# Shikimate kinase nanobody: substitutions at the interface

Target, shikimate kinase from Eubacteriales: MNIILVGFSGAGKTTVGREISKLANMGFIDTDTLIERRSGLIIQDIFKYYGQRYFRYVEKEIINELRFTKNKVISTGGGAFISKNNIENLKATGVVFFLNASMDTILREGTPANRPLLVNEDRIMIEKLYNSRMPFYKKADYELYIDNKTPYTIAKEIINIFCSYRKNYGNIKESF

Starting design, a nanobody, numbered sequentially along the chain: EVQLVESGGGLVQAGGSLRLSCVASGIDVDDNALAWYRQPPGNERDWVATILGDDTDYADSVKGRFTVSRDNAKNTLYLQMNSLEPEDTATYYCWDLYNDIWGQGTLVTVSS

Folding the sequences together gives this model.
Amino acid sequence: MNIILVGFSGAGKTTVGREISKLANMGFIDTDTLIERRSGLIIQDIFKYYGQRYFRYVEKEIINELRFTKNKVISTGGGAFISKNNIENLKATGVVFFLNASMDTILREGTPANRPLLVNEDRIMIEKLYNSRMPFYKKADYELYIDNKTPYTIAKEIINIFCSYRKNYGNIKESF
Amino acid sequence: EVQLVESGGGLVQAGGSLRLSCVASGIDVDDNALAWYRQPPGNERDWVATILGDDTDYADSVKGRFTVSRDNAKNTLYLQMNSLEPEDTATYYCWDLYNDIWGQGTLVTVSS
Repeated sequence: MNIILVGFSGAGKTTVGREISKLANMGFIDTDTLIERRSGLIIQDIFKYYGQRYFRYVEKEIINELRFTKNKVISTGGGAFISKNNIENLKATGVVFFLNASMDTILREGTPANRPLLVNEDRIMIEKLYNSRMPFYKKADYELYIDNKTPYTIAKEIINIFCSYRKNYGNIKESF
Repeated sequence: EVQLVESGGGLVQAGGSLRLSCVASGIDVDDNALAWYRQPPGNERDWVATILGDDTDYADSVKGRFTVSRDNAKNTLYLQMNSLEPEDTATYYCWDLYNDIWGQGTLVTVSS
């Protein structure tokens, strides 16, 4: 059984996932890293040279393959939970946690904050995407509000929920 | 490559109907979360409707008048607009939320 992290880009999924891996002695998987390894290119160059269709194809293949993994914490890309098939495959792979970060947290964490908002239009468009994807992230098994929490605190909360879930699920199966 | 092309816009009298089409390439309209947005003249793009599989959701201002649907065989998303009002005048865009790709839009003008 796996821990699956979903949420908008900049929500800290990779950082929290690494903390969980350390604290719970679970293997760590980052789907974007696997896409880069399979392609031999960084994400930016994959989009530039192969396009979005290829990126999403590889992403779907990787997510389907994760069904054969166990005892992993899996950090997913910001778009991964926005496909019907990906939602189904990730939910079949483990317990899905939505890391709910506010727009302010995402903008602060996503880039060095040397300059607040370069262009109002960029913020407006990021906010539209954030709001439009939000209902799909809420299809996760659990939602955690992460604002003003450290990655360590968030990781401990997730581990506590996950251990409680396994205890209840294991007890139900053992009873039958 | 991923591409979305809207069509079906035009001039229509208040109370009339139009059906907009969004033809998709490089994606599966049945799998991706897709949306319709509209931009009234001089304003921001406003959400109209969202579809994922059989799940649909609508802005309050269009509930009961607008219906989103798709034709998987044609890989096309539709917006059926009924009982049109002058306030529905806008450029209508389809948006693939999975790829974060917009179409170029189709203009709808509703005259009183």

All structures and outcomes here are computed by a structure prediction model; none has been tested by experiment.

## Trial 1: A33M and Y98H

The substitutions are A to M at position 33 and Y to H at position 98. Together they are predicted to be strongly harmful, so the starting design remains the current lead. A33 is in CDR1, where its backbone hydrogen-bonds with the backbone of the target's I82 and its small side chain rests on the target's F136. Y98, in CDR3, reaches into a pocket formed by the target's R56, K60, G79, I82 and S83, and its hydroxyl group hydrogen-bonds to E59 and N86. With both changes the model no longer settles on a binding position, so the new contacts are unknown. A plausible reason is size: methionine is much larger than alanine and may not fit so close to the target.

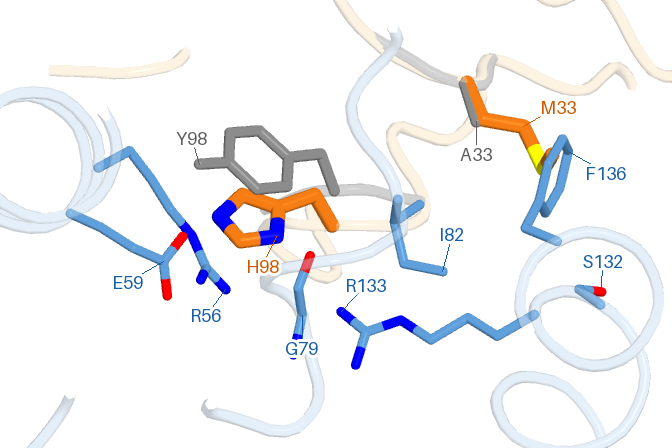
Y98H and A33M, with the variant laid onto the earlier design's pose: old side chains gray, new ones orange, and target residues including R56, E59, I82 and F136 blue. The close-ups each come from a single predicted structure, whose polar contacts are dashed; the text counts only contacts that most of the models share.

## Trial 2: L52N and Y98L

Here L becomes N at position 52 and Y becomes L at position 98. The pair is predicted to be strongly deleterious, and the lead does not change. L52, in CDR2, lies against the target's K84 and F136. Y98 makes the CDR3 contacts described above. Again the variant has no dependable predicted placement. One likely contributor is polarity, since asparagine is a poor replacement for a greasy leucine beside the aromatic ring of F136. Leucine at 98 also cannot make tyrosine's hydrogen bonds, and the trial does not separate the two effects.

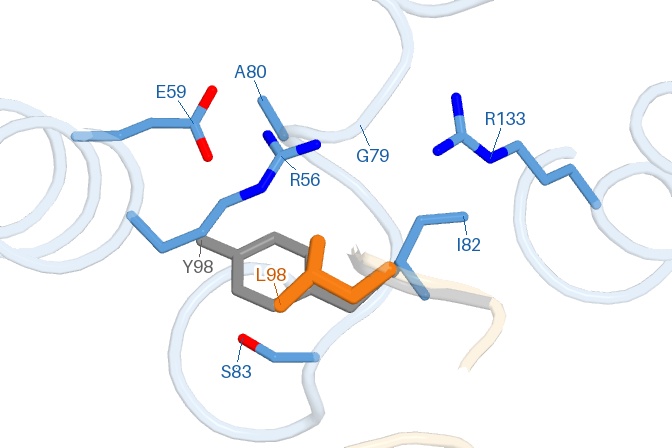
Y98L, with target residues including R56, E59, G79, I82 and R133.

## Trial 3: G26Y and N99D

This trial puts Y in place of G at position 26 and D in place of N at position 99. It brings a plain predicted gain, and both substitutions are carried forward in the new current lead. At the start of CDR1, G26 hardly meets the target, while Y26 lies against the target's R53. In CDR3, N99 hydrogen-bonds to the target's R56; D99 forms a salt bridge with it, and its backbone also hydrogen-bonds to Q52. Nearby, the binder's D31 gains a hydrogen bond to the backbone of K84 and N32 gains one to K60, while I101 loses its packing on Q52. The inferred reason is charge, because an acid suits a site facing an arginine. How much Y26 adds is not isolated.

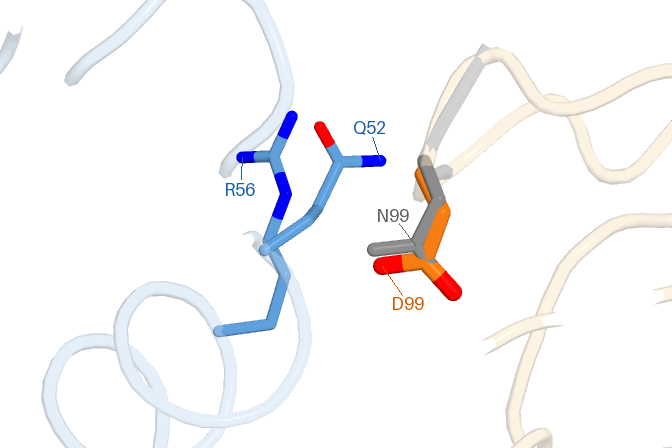
N99D, with target residues Q52 and R56.

## Trial 4: Y26V, D31N, L52F and I101L

Four positions change at once: Y to V at 26, D to N at 31, L to F at 52 and I to L at 101. The set is predicted to be strongly harmful, and the trial 3 design stays in the lead. D31, in CDR1, is a hub: it has a salt bridge with the target's K60 and hydrogen bonds to S83, N85 and K84. L52 now touches S83, K84, F136 and K139, Y26 covers R53, and I101 sits near Q52 with little contact. None of these contacts can be traced in the variant, whose position is uncertain. Losing the negative charge opposite K60 is a reasonable suspect, though the other three changes may share the blame.

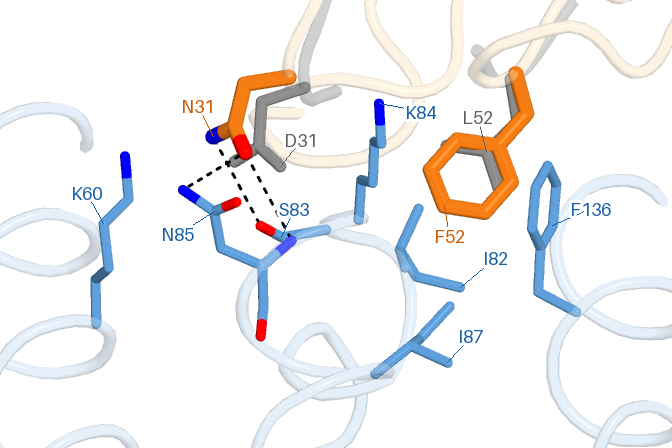
D31N and L52F, with target residues including K60, S83, K84, N85 and F136.

## Trial 5: Y26D, L52Y, D99R and D100Y

The substitutions are Y to D at position 26, L to Y at 52, D to R at 99 and D to Y at 100. A large predicted loss follows, and the current lead is kept. Before the change, D99 pairs with the target's R56, D100 packs on L129 in CDR3, Y26 covers R53 and L52 lies over F136 and its neighbors. Afterwards the model gives no reliable arrangement. The clearest suspect is D99R, which would set one positive charge against another at R56. The trial cannot show whether the other three changes are harmful by themselves.

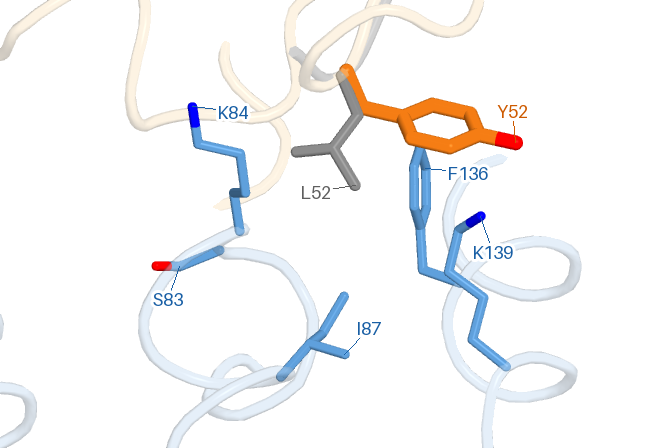
L52Y, with the variant laid onto the earlier design's pose and target residues including S83, K84, F136 and K139.

## Trial 6: D31G and W95S

D gives way to G at position 31, and W to S at position 95. This is predicted to be strongly deleterious; the lead stands. Glycine has no side chain, so it cannot keep D31's salt bridge with the target's K60 or its hydrogen bonds to S83 and N85. W95, in CDR3, spreads over K128, L129 and S132, a surface that small, polar serine could cover only in part. The probable cause is this joint loss of charge and bulk, in proportions that remain unknown because the variant's binding position is not resolved.

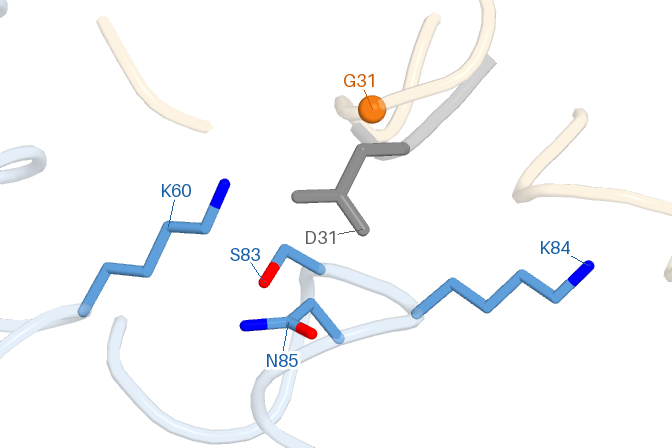
D31G, with target residues K60, S83, K84 and N85.

## Trial 7: D31Q and G53Q

Position 31 goes from D to Q, and position 53 from G to Q. Once more the prediction is a large loss, and nothing is carried forward. Glutamine is polar like aspartate but uncharged, so the salt bridge with the target's K60 cannot form. G53, in CDR2, only grazes K84, leaving little contact there to lose. The missing charge at 31 is therefore the likelier cause, although a bulky side chain at 53 could also disturb the fit.

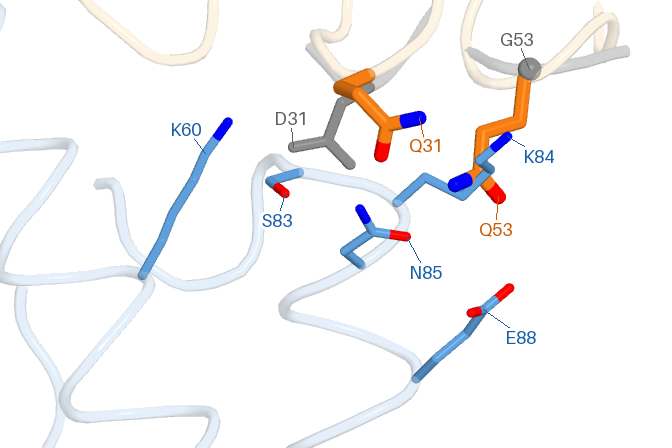
D31Q and G53Q, with the variant laid onto the earlier design's pose and target residues including K60, K84, N85 and E88.

## Trial 8: D30Q and D55R

The changes are D to Q at position 30 and D to R at position 55. They are predicted to be strongly harmful, so the lead is unchanged. In CDR1, D30 forms a salt bridge with the target's K84; in CDR2, D55 forms one with K139. The first substitution removes a negative charge, and the second replaces one with a positive charge. Repulsion between R55 and K139 is a sensible inference, but the two edits are not tested apart.

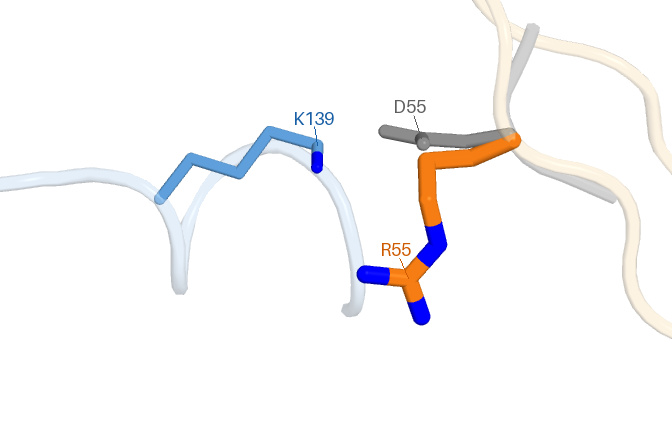
D55R, with the variant laid onto the earlier design's pose and target residue K139.

## Trial 9: T50V and L52Y

Two CDR2 residues change, T to V at position 50 and L to Y at position 52. The predicted effect is a large loss, and the lead holds. T50 rests on the target's F136, and L52 covers F136 along with S83, K84 and K139. Valine is close to threonine in size, so the larger tyrosine, which may not fit where leucine does, is the likelier problem. The variant's contacts are not defined well enough to confirm this.

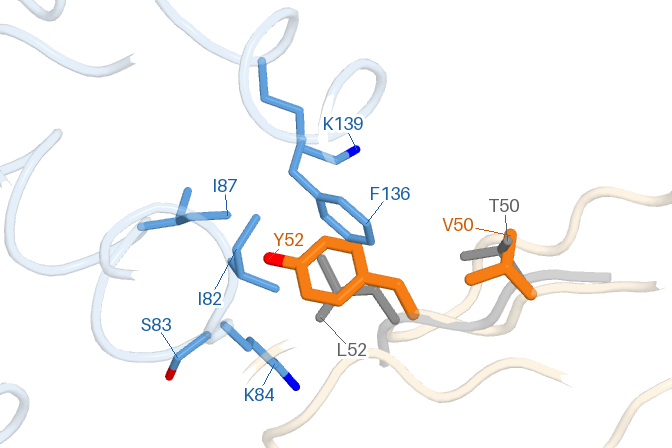
L52Y and T50V, with target residues including I82, K84, F136 and K139.

## Trial 10: A33G and D100N

A is replaced by G at position 33, and D by N at position 100. The pair is predicted to be beneficial, a plain gain, and becomes the current lead. G33 keeps the backbone hydrogen bond with the target's I82 while giving up alanine's packing on I82 and F136. N100 still packs on L129 and adds hydrogen bonds to E121 and to the backbone of L117. Elsewhere D31 now packs on S83 and Y98 on A80, while N32 loses its bond to K60 and W95 its contact with S132. The gain may come partly from placing a neutral amide, rather than another acid, beside E121; the share due to G33 is unknown.

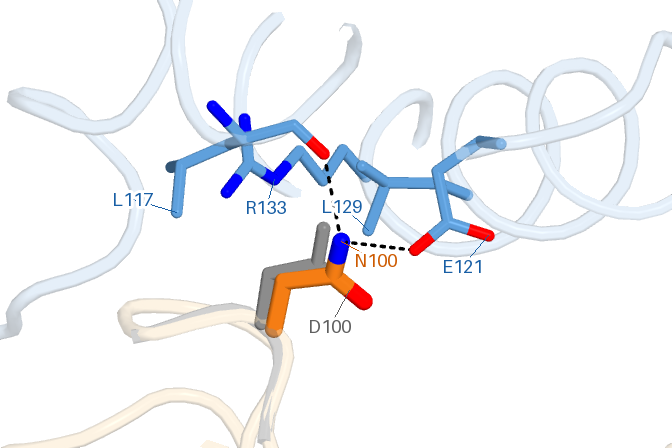
D100N, with target residues L117, E121, L129 and R133.

## Trial 11: L97Q and Y98H

In CDR3, L changes to Q at position 97 and Y to H at position 98. This is predicted to be strongly harmful, and the lead stays put. L97 packs on the target's S132 and F136, and its backbone hydrogen-bonds to R133. Y98 fills its pocket and bonds to E59 and N86. The model finds no trustworthy placement for the variant, and the earlier contacts alone do not show which substitution does the damage.

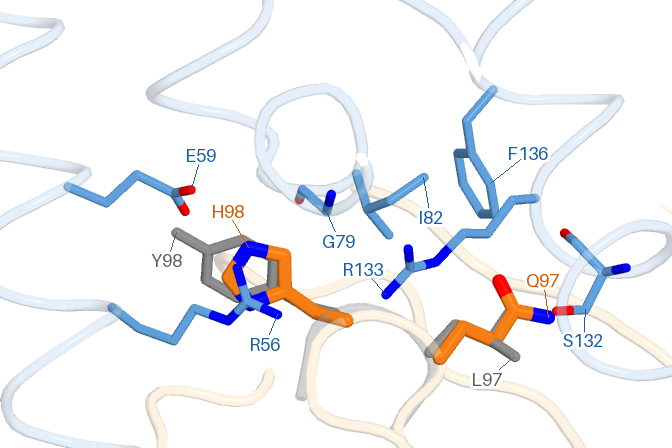
Y98H and L97Q, with target residues including R56, E59, S132, R133 and F136.

## Trial 12: D30Y, D31N, L52Y and Y98W

This set has D to Y at position 30, D to N at 31, L to Y at 52 and Y to W at 98. It is predicted to be strongly deleterious and is not adopted. D30 and D31 carry the negative charges that pair with the target's K84 and K60, and both are removed. That is the simplest explanation, but the bulkier residues at 52 and 98 may also fit poorly, and the lack of a settled pose hides the details.

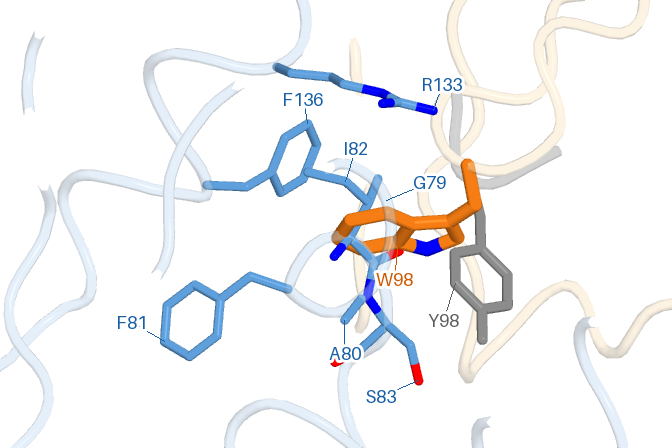
Y98W, with the variant laid onto the earlier design's pose and target residues including G79, I82, S83, R133 and F136.

## Trial 13: Y26G, N32D, Y98Q and N100D

The substitutions are Y to G at position 26, N to D at 32, Y to Q at 98 and N to D at 100. Their combined effect is predicted to be neutral, and the lead is retained. G26 loses most of the contact with the target's R53, and D100 keeps L129 but not the bonds to L117 and E121. N32 makes only slight contact either way. Q98 gives up E59 and N86, yet gains hydrogen bonds to K60 and the backbone of G79, and its own backbone still bonds to R56 and R133. Glutamine's polar side chain probably makes up for part of what tyrosine provided. Offsetting effects among the four cannot be ruled out.

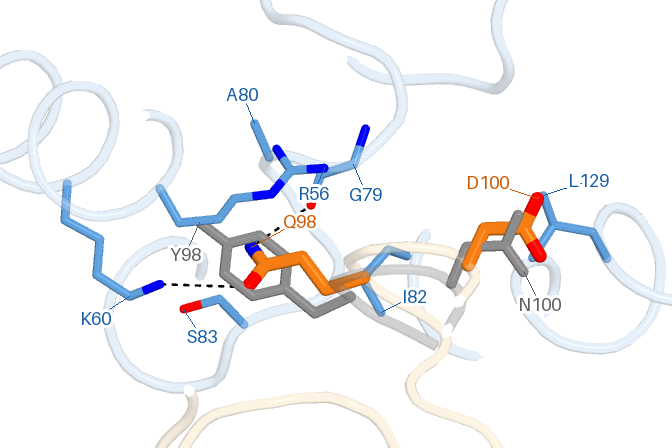
Y98Q and N100D, with target residues including R56, K60, G79, I82 and L129.

## Trial 14: D31E and I101M

D becomes E at position 31, and I becomes M at position 101. A plain predicted loss results, and the lead remains. E31 keeps the backbone pairing with the target's K84 and a hydrogen bond to N85, but loses the salt bridge with K60 and the bond to S83. D30 also loses its salt bridge with K84. Position 101 hardly touches Q52 before or after. Glutamate has the same charge as aspartate but is longer, so length probably matters here as well as charge.

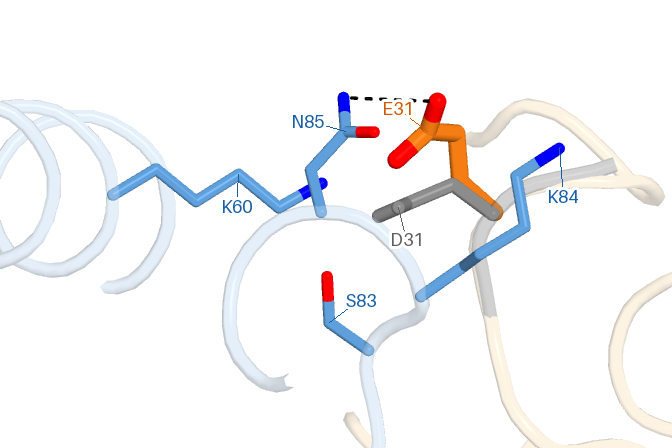
D31E, with target residues K60, S83, K84 and N85.

## Trial 15: W95L, L97S, Y98M and N100A

Four CDR3 residues change: W to L at position 95, L to S at 97, Y to M at 98 and N to A at 100. Together they are predicted to be neutral, and the lead is not replaced. L95 gives up the broad packing on the target's K128 and L129. S97 swaps contact with F136 for a hydrogen bond to S132, and A100 retains only L129. M98 loses the bonds to E59 and N86 but still packs on R56, K60, G79, I82 and S83. Methionine is long and greasy, which may be why it can still occupy the pocket. The contacts do not fully explain how so many losses balance out.

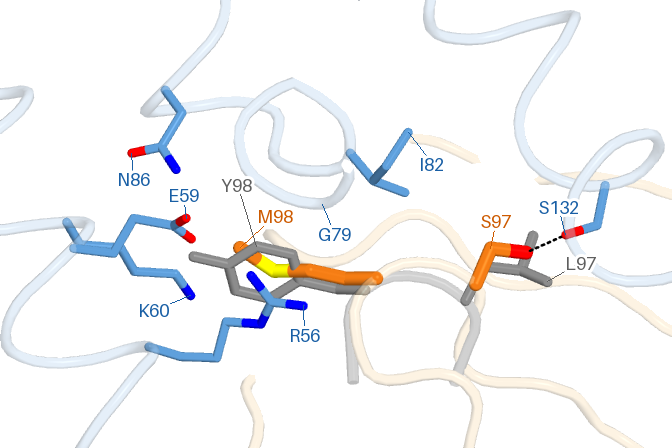
Y98M and L97S, with target residues including R56, E59, I82, N86 and S132.

## Trial 16: Y26H, I51P, G53P and Y98Q

The changes are Y to H at position 26, I to P at 51, G to P at 53 and Y to Q at 98. They are predicted to be helpful, a plain gain, and all four enter the lead. H26 still packs on the target's R53 and adds a hydrogen bond to it. P53 packs on K84, which G53 only grazed, while P51 stays at the edge of F136. Q98 bonds to the backbone of G79 and packs on R56 and I82, without tyrosine's bonds to E59 and N86. L52 moves from K84 to P135, W95 adds M125, and the D30 salt bridge and the D99 backbone bond to Q52 disappear. The prolines may help by stiffening CDR2, but no single substitution is isolated.

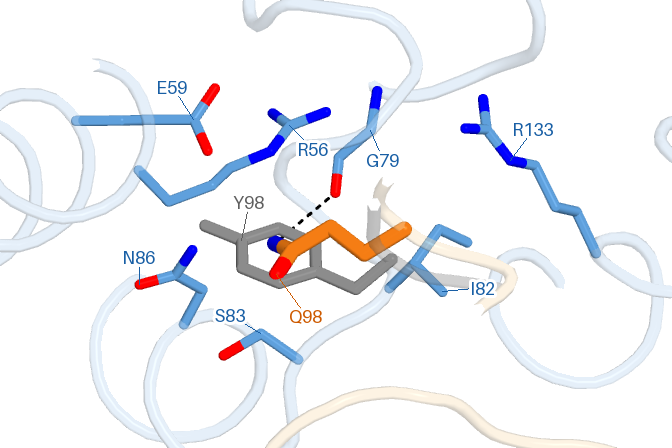
Y98Q, with target residues including R56, E59, G79, I82 and N86.

## The overall best design

The trial 16 design is the best of the series, with a large predicted gain over the start. It carries G26H, A33G, I51P, G53P, Y98Q, N99D and D100N.

Final design: EVQLVESGGGLVQAGGSLRLSCVASHIDVDDNGLAWYRQPPGNERDWVATPLPDDTDYADSVKGRFTVSRDNAKNTLYLQMNSLEPEDTATYYCWDLQDNIWGQGTLVTVSS

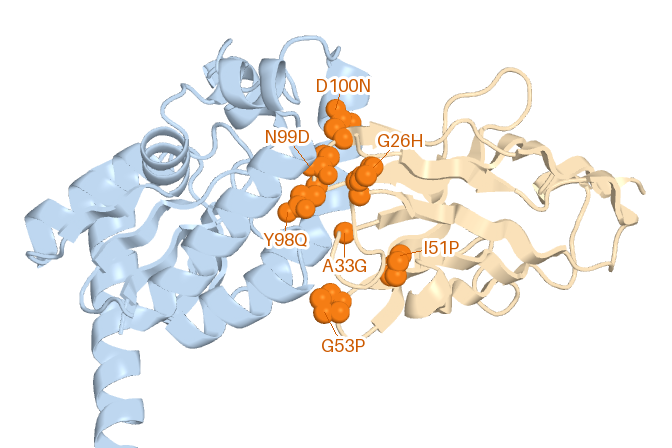
The whole final complex, with the target pale blue, the binder pale orange and the side chains that differ from the start shown as orange spheres.

## What this target wants from a binder

The predictions favor a binder that meets the target's basic residues with well-placed acids. Position 31 is the firmest case: aspartate reaches K60, S83 and the K84–N85 stretch, and every set that replaced it, even with glutamate, lost ground. Aspartate at 99 suits R56, whereas arginine there came with a large loss. Arginine at 55, near K139, also looks worth avoiding. The D30 salt bridge seems less essential, since the best design lacks it.

Around F136, the predictions favor leucine at 52; asparagine, phenylalanine and tyrosine all appeared in losing sets. Position 33 seems to want a very small residue. Tryptophan at 95 covers the K128–L129 surface well, though leucine was tolerated in one combination.

Position 98 is more open than its many tyrosine contacts suggest. Glutamine and methionine held up in some sets, while histidine, leucine and tryptophan appeared only in failing ones. Asparagine at 100 adds polar contacts near E121, but aspartate and alanine also appeared in neutral sets. Histidine at 26 and proline at 53 add contact at the edges. Because the substitutions were always made in groups, each of these preferences is a lead to test singly.